Design review of a minibinder against a PH domain-containing protein

The starting design was a helical minibinder of 85 residues, modelled against a PH domain-containing protein. All structures and binding outcomes here are computational predictions, not measurements, and would need confirming by experiment.

Target sequence: MQDCRVFSHNQLSGNLLRKFKNSNGWQKLWVVFTNFSLFFYKSHQDDYPLASLPLLGYSVTIPSDSENIHKDYVFKLHFKSHVYYFRSESEYSFERWMEVIRSATTSASRNQVPSRKETSPY

Starting binder sequence: MSLEEKVFKKSLKRLRKELKKNKISKKTQKAAIKVFKQQFAKQVKAAAALAPSPSDYPDTLKEGISALVDRLVFYAQQIKKLEQQ

Modelled complex:
């Protein structure tokens, strides 16, 4: 059962569920990881992303029990006061997303600032 | 004043304050402010599209713009570090 697609070593796409900030609701989005950034679409059929998130400066972690998230396969992206929760629909997809996102957020492997402003801010 | 005008004005003020606080060069400050102005309308569209319901739009917009400001300050700090090499 395929809920994500690996295009290359550094590219991944698939559905992720994004948590609403102050609710237990999750929004299903088509997400593309490429060029150290996430791009968000309403569906895989859309030509243009709704928003993007360059990952430079972000950290990825697994939520703690105190965060009261009662779902499997959840990861957290955070930068300063900005926190985003995402959930995969399978262990396989979760491991793939964690692999590419950890790689993109590791300061030891990145020396550059994203150069394209028109696709940057969310 | 509309929500968007309030957010724009408040966020631009915060961006300018943070850039000065971090001793960002005048050239880089000007560039960051230009990008903020250019990207604001795009963030409004993104918030409208990403908000799960119309009632979520104000918070979605505020979060998106706050993240834009923080990223621009962060990028400016990175440019400052490279200029010192």
């Amino acid at each position: 059962m395929q809920d994500c697609r690996v295009f290359s070593h550094n590219q991944l796409s698939g559905n992720l569920l994004r948590k609403f900030k102050n609710s237990n609701g999750w929004q299903k989005l088509w997400v593309v990881f490429t060029n150290f950034s996430l791009f968000f679409y309403k569906s895989h059929q859309d030509d243009y992303p709704l928003a993007s998130l360059p990952l430079l400066g972000y950290s990825v972690t697994i939520p703690s029990d105190s965060e009261n998230i009662h779902k499997d396969y959840v990861f957290k992206l955070h930068f300063k006061s900005h926190v985003y929760y995402f959930r995969s629909e399978s262990e396989y997809s979760f491991e793939r997303w964690m692999e590419v996102i950890r790689s993109a957020t590791t300061s030891a492997s990145r020396n550059q600032v994203p150069s394209r402003k028109e696709t940057s801010p969310y | 004043m509309s929500l968007e005008e309030k957010v724009f004005k408040k966020s631009l003020k915060r961006l300018r304050k943070e850039l000065k606080k971090n001793k960002i060069s005048k050239k880089t400050q000007k560039a960051a402010i230009k990008v903020f102005k250019q990207q604001f309308a795009k963030q409004v569209k993104a918030a409208a599209a990403l908000a799960p319901s119309p009632s979520d739009y104000p918070d979605t917009l505020k979060e998106g713009i706050s993240a834009l400001v923080d990223r621009l300050v962060f990028y400016a700090q990175q440019i400052k570090k490279l200029e010192q090499q």

The binder met the target through helix 2, helix 3 and the loop between them. In helix 2, V35 and Q39 engaged K117 in the target's tail, A49 rested on target L50, and the binder's own L50 lay against target L29, L50 and Y122 while its backbone hydrogen-bonded to Q27. The loop residue P52 touched target F20.

In helix 3, E63 formed a salt bridge with target K21 and hydrogen bonds with H82 and Y84. Binder A67 and D70 also met target H82, and L68 touched target P121. Further along, F74 covered target L56, G57 and F79, and Y75 lay against target L56 and P114.

1. Q43M/A46W ranked level with the starting design, which remained the running best. Binder A46 had only grazed target L50 and A51, whereas tryptophan lay against both and hydrogen-bonded to the backbone of target P49. However, binder A49 lost its contact with target L50, and M43 found no lasting partner. The gains and losses may have cancelled.

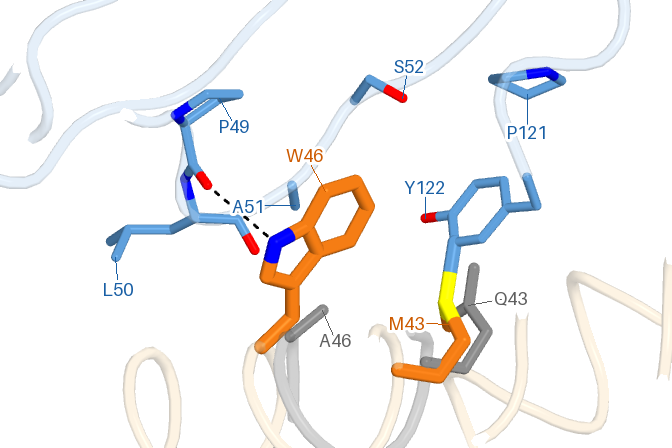
Q43M and A46W near target P49, L50, A51, P121 and Y122, with old side chains in gray, new ones in orange and target residues in blue. Only one of the repeated predictions is pictured each time, with dashes for its possible hydrogen bonds; the discussion ignores those that don't recur across predictions.

2. A46F/A67I/L68V was predicted to weaken binding. Binder F46 reached target L50, A51 and P121, and I67 added target Y84 to its contact with H82. Meanwhile the shorter V68 let go of target P121, and binder E63 lost its hydrogen bonds to H82 and Y84. The added nonpolar contact apparently did not cover these losses, though no single replacement could be blamed.

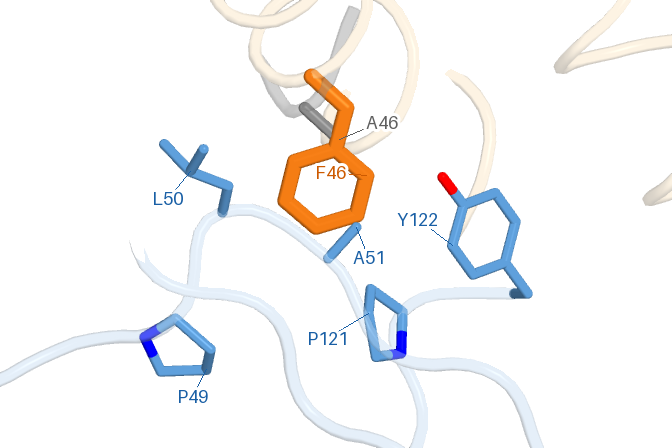
A46F beside target L50, A51 and P121.

3. R71V ranked far lower than the running best, and the binder could no longer be placed reliably. This arginine in helix 3 had only brushed target P54, F79 and P121, so its contacts did not explain so large an effect. A short, branched side chain may have lacked the reach or polarity needed here.

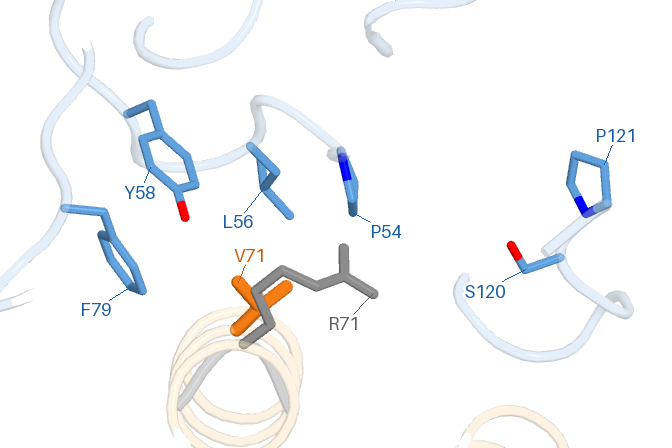
R71V among target P54, L56, F79 and P121.

4. L50R/E63A was predicted to diminish binding sharply and gave no dependable model of the complex. It put a charge where binder L50 had occupied a largely nonpolar patch, and removed the carboxylate that had engaged target K21, H82 and Y84. Either change could have been costly.

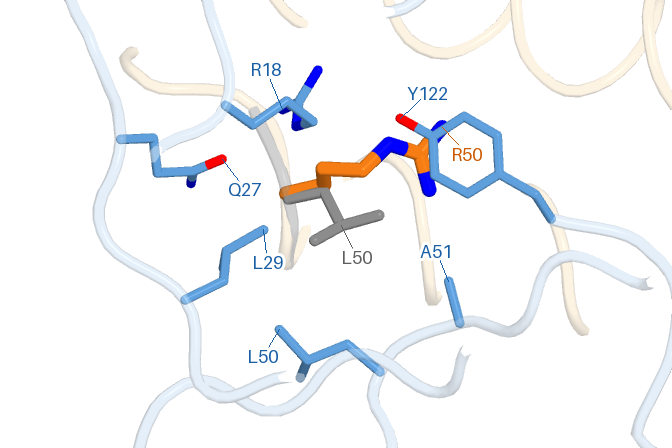
L50R overlaid on the earlier design's pose, near target R18, Q27, L29 and L50.

5. A49V/L72F ranked lower. Valine kept the alanine's contact with target L50 and gained a backbone hydrogen bond to Q27, while binder position 72 stayed clear of the target with either side chain. The binder moved, parting its L50 from target L50 and its E63 from target Y84. The extra bulk may have disturbed its seating.

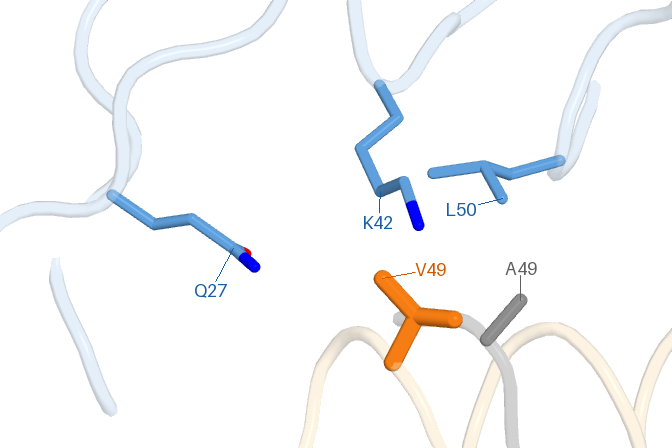
A49V beside target Q27, K42 and L50.

6. With P52V/R71K, predicted binding weakened greatly and the binder's position became uncertain. Valine replaced the proline that had touched target F20, probably loosening the loop. Lysine preserved the charge at binder position 71, so charge alone was not enough to rescue this pair, but the two effects could not be separated.

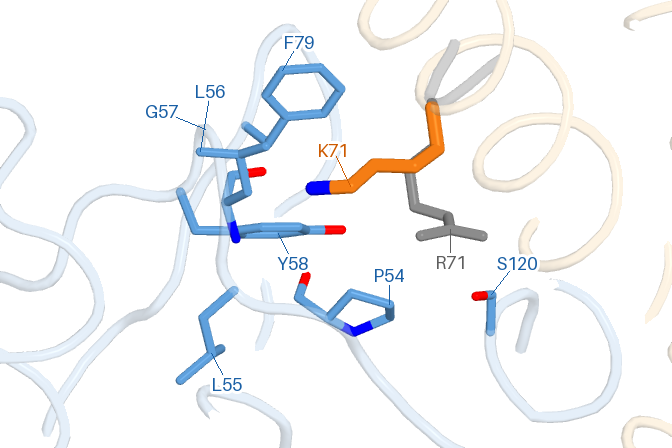
R71K overlaid on the earlier design's pose, near target P54, L56 and F79.

7. Q43F/E63T/D70Q ranked much lower, with no trustworthy binding mode. Binder Q43 had been at the margin of the interface, but E63 and D70 had both hydrogen-bonded to target H82. Losing both acids was a plausible cause, although the new phenylalanine might also have contributed.

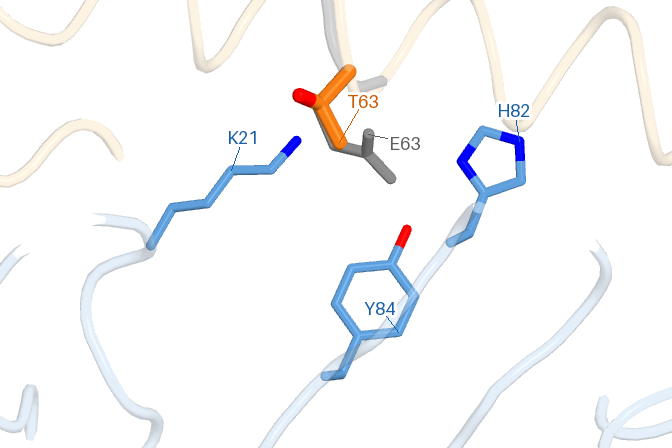
E63T overlaid on the earlier design's pose, near target K21, H82 and Y84.

8. D70A alone was predicted to weaken binding severely, leaving the placement of the binder unresolved. The aspartate had lain against target K80 and H82 and hydrogen-bonded to the histidine. Alanine offered neither a hydrogen-bonding side chain nor a negative charge near the lysine, which suggested that D70 was a polar anchor.

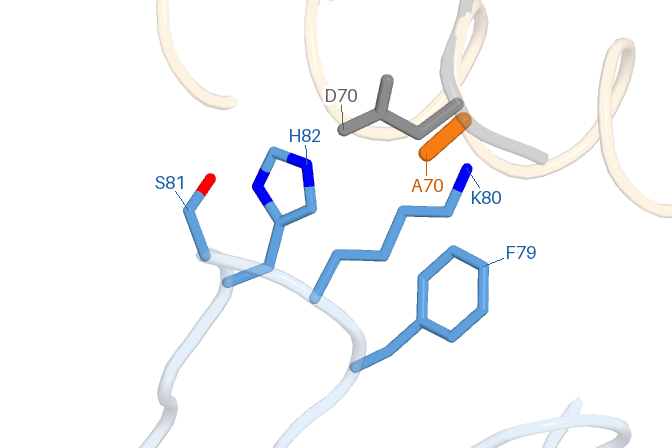
D70A overlaid on the earlier design's pose, near target F79, K80 and H82.

9. V35A was predicted to boost binding and became the running best. The valine's contact with target K117 disappeared, as did the hydrogen bond from binder E63 to target Y84, so the contacts did not account for the gain. Alanine favors helices more than valine does and may have steadied helix 2.

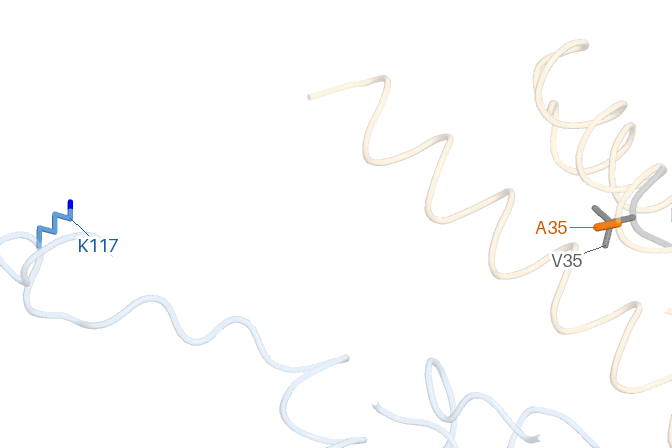
V35A beside target K117.

10. Added to V35A, A46G/F74H ranked far lower and yielded no credible complex. Binder A46 had made only slight contact with target L50 and A51, but glycine tends to destabilize a helix. Histidine brought a polar ring to the nonpolar surface of target L56, G57 and F79 that F74 had covered. Both were possible liabilities.

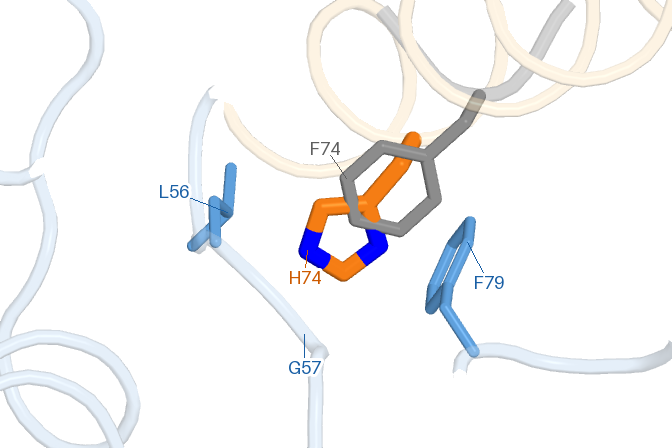
F74H beside target L56, G57 and F79.

11. S66Y/F74Y was predicted to diminish binding. Binder Y66 merely skimmed target H82, as serine had, and Y74 kept the phenylalanine's partners, target L56, G57 and F79. The binder shifted, and its R71 exchanged target P54 for F79. A hydroxyl may have suited the nonpolar patch poorly, though the contacts gave no clear cause.

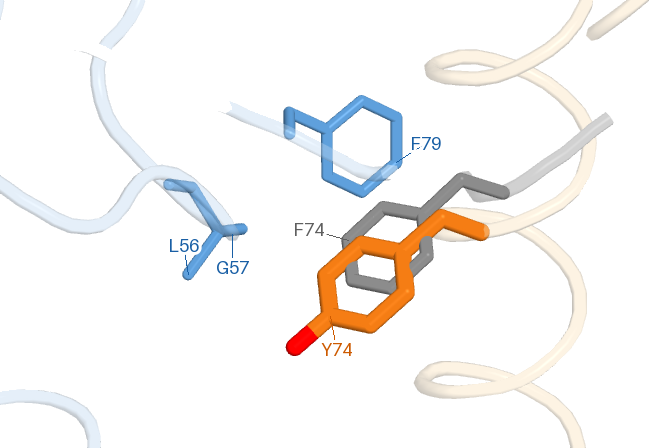
F74Y against target L56, G57 and F79.

12. L50F ranked lower than the running best. In that design, the binder's leucine had nestled against target L29 and L50, with backbone hydrogen bonds to target R18 and Q27. Phenylalanine touched target R18, L29 and A51 but lost those bonds and the contact with target L50. The larger ring probably held the backbone away from its partners.

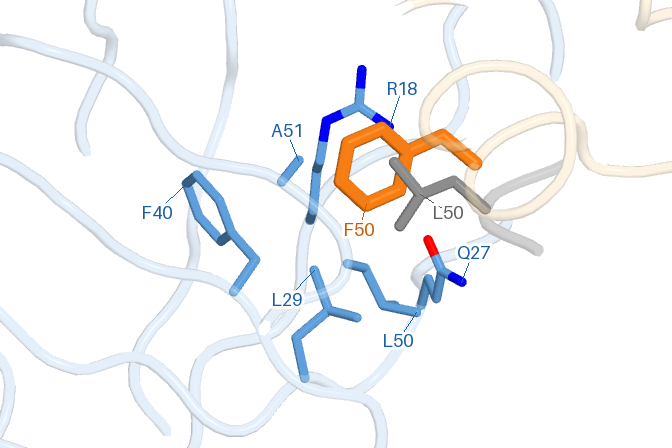
L50F among target R18, Q27, L29, L50 and A51.

13. P52K/R71Q was predicted to strengthen binding, and both replacements joined V35A in the running best. Binder K52 kept the contact with target F20 and added a hydrogen bond to S23. Like the arginine, Q71 rested on target P54, but it also hydrogen-bonded to the backbone of P54 and L56, a role well suited to an amide. Binder E63 regained its bond to target Y84, while binder L50 left target L29. The new hydrogen bonds probably helped, but neither replacement was tested alone.

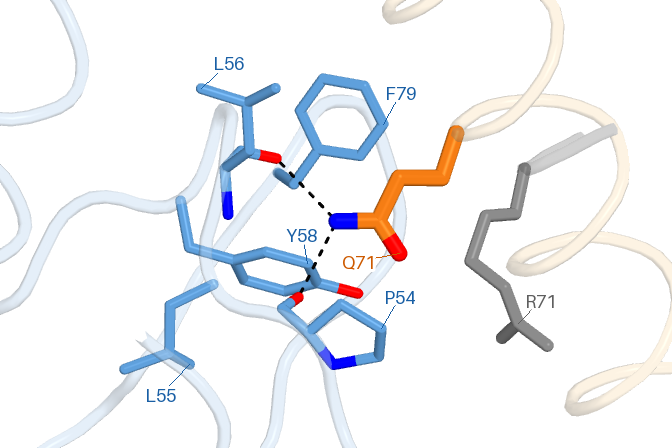
R71Q beside target P54, L55, L56 and F79.

14. A67I on its own ranked far lower. As in variant 2, isoleucine reached target Y84 as well as H82. The binder moved, and its E63 lost the bond to target Y84, its D70 lost close packing with H82, and its Q71 lost the bond to the P54 backbone. Gains elsewhere, including a salt bridge from binder E63 to target K21, did not compensate. The bulkier side chain seemed to lever helix 3 out of position.

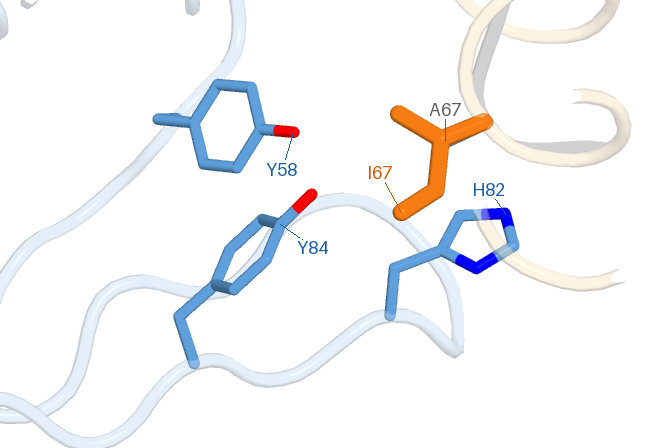
A67I beside target Y58, H82 and Y84.

15. E63D/D70S was predicted to diminish binding greatly, and no convincing arrangement emerged. Both replacements shortened side chains that had hydrogen-bonded to target H82. Aspartate retained the charge at binder position 63 but may have fallen short, while serine removed the acid at position 70. Given D70A, the latter change might have been enough by itself.

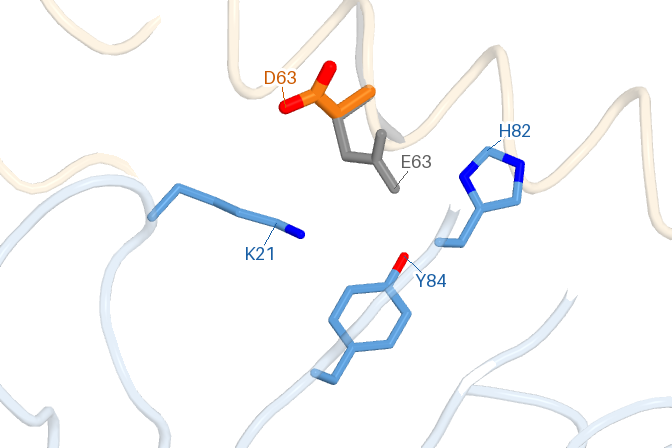
E63D overlaid on the earlier design's pose, near target K21, H82 and Y84.

16. T60Q/G64Q/F74L ranked higher and became the running best. Binder T60 and G64 had made no lasting target contact, and the glutamines only grazed target K21 and Y84, respectively. Binder L74 kept target L56 and F79 but gave up G57. As the binder resettled, its Q39 and L68 met target Y122 and its Q71 met F79, while its E63 again lost Y84. Replacing glycine may have firmed helix 3, and leucine may have allowed a closer fit, but the credit could not be divided.

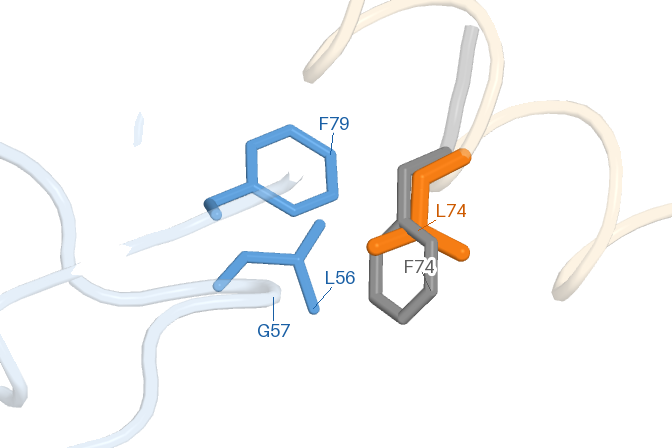
F74L against target L56, G57 and F79.

The best design overall was V35A/P52K/T60Q/G64Q/R71Q/F74L. It ranked far higher than the start, and its interface was predicted with confidence.

Final binder sequence: MSLEEKVFKKSLKRLRKELKKNKISKKTQKAAIKAFKQQFAKQVKAAAALAKSPSDYPDQLKEQISALVDQLVLYAQQIKKLEQQ

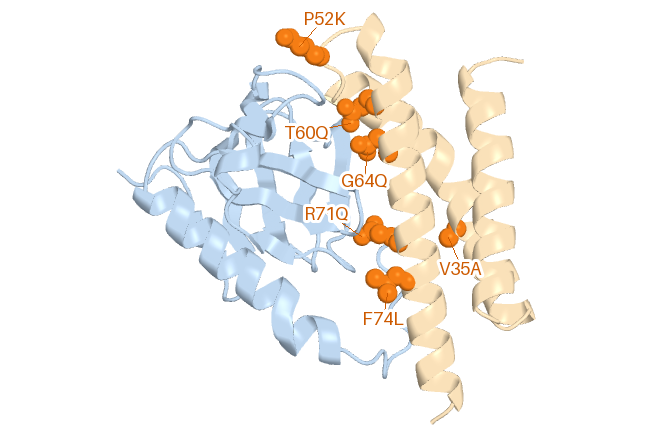
The whole final complex, with the target in pale blue, the binder in pale orange and side chains that differ from the start as orange spheres.

For this target, the predictions favored a binder whose helix 3 carried much of the interface. Around target H82, that meant aspartate at binder position 70, a small alanine at 67 and probably glutamate at 63, which was never changed alone. The glutamate's bond to target Y84 appeared dispensable. Further along, the best design used Q71 to bond with the backbone of target P54 and L56, and nonpolar L74 to cover target L56 and F79, with binder Y75 alongside. Binder Q39, L68, Q71 and L72 gathered around target Y122.

At the end of helix 2, the predictions favored leucine at binder position 50, with the backbone there and at A49 close enough to bond with target R18 and Q27. They also favored alanine at 35 and, together with Q71, a lysine at 52 reaching target F20 and S23. The clearest changes to avoid were removing the acid at 70, adding bulk at 67, and placing valine at 71 or phenylalanine at 50. Polar rings at 74 appeared only in lower-ranked pairs, and aromatics at 46 added contacts without a predicted gain in the combinations tried.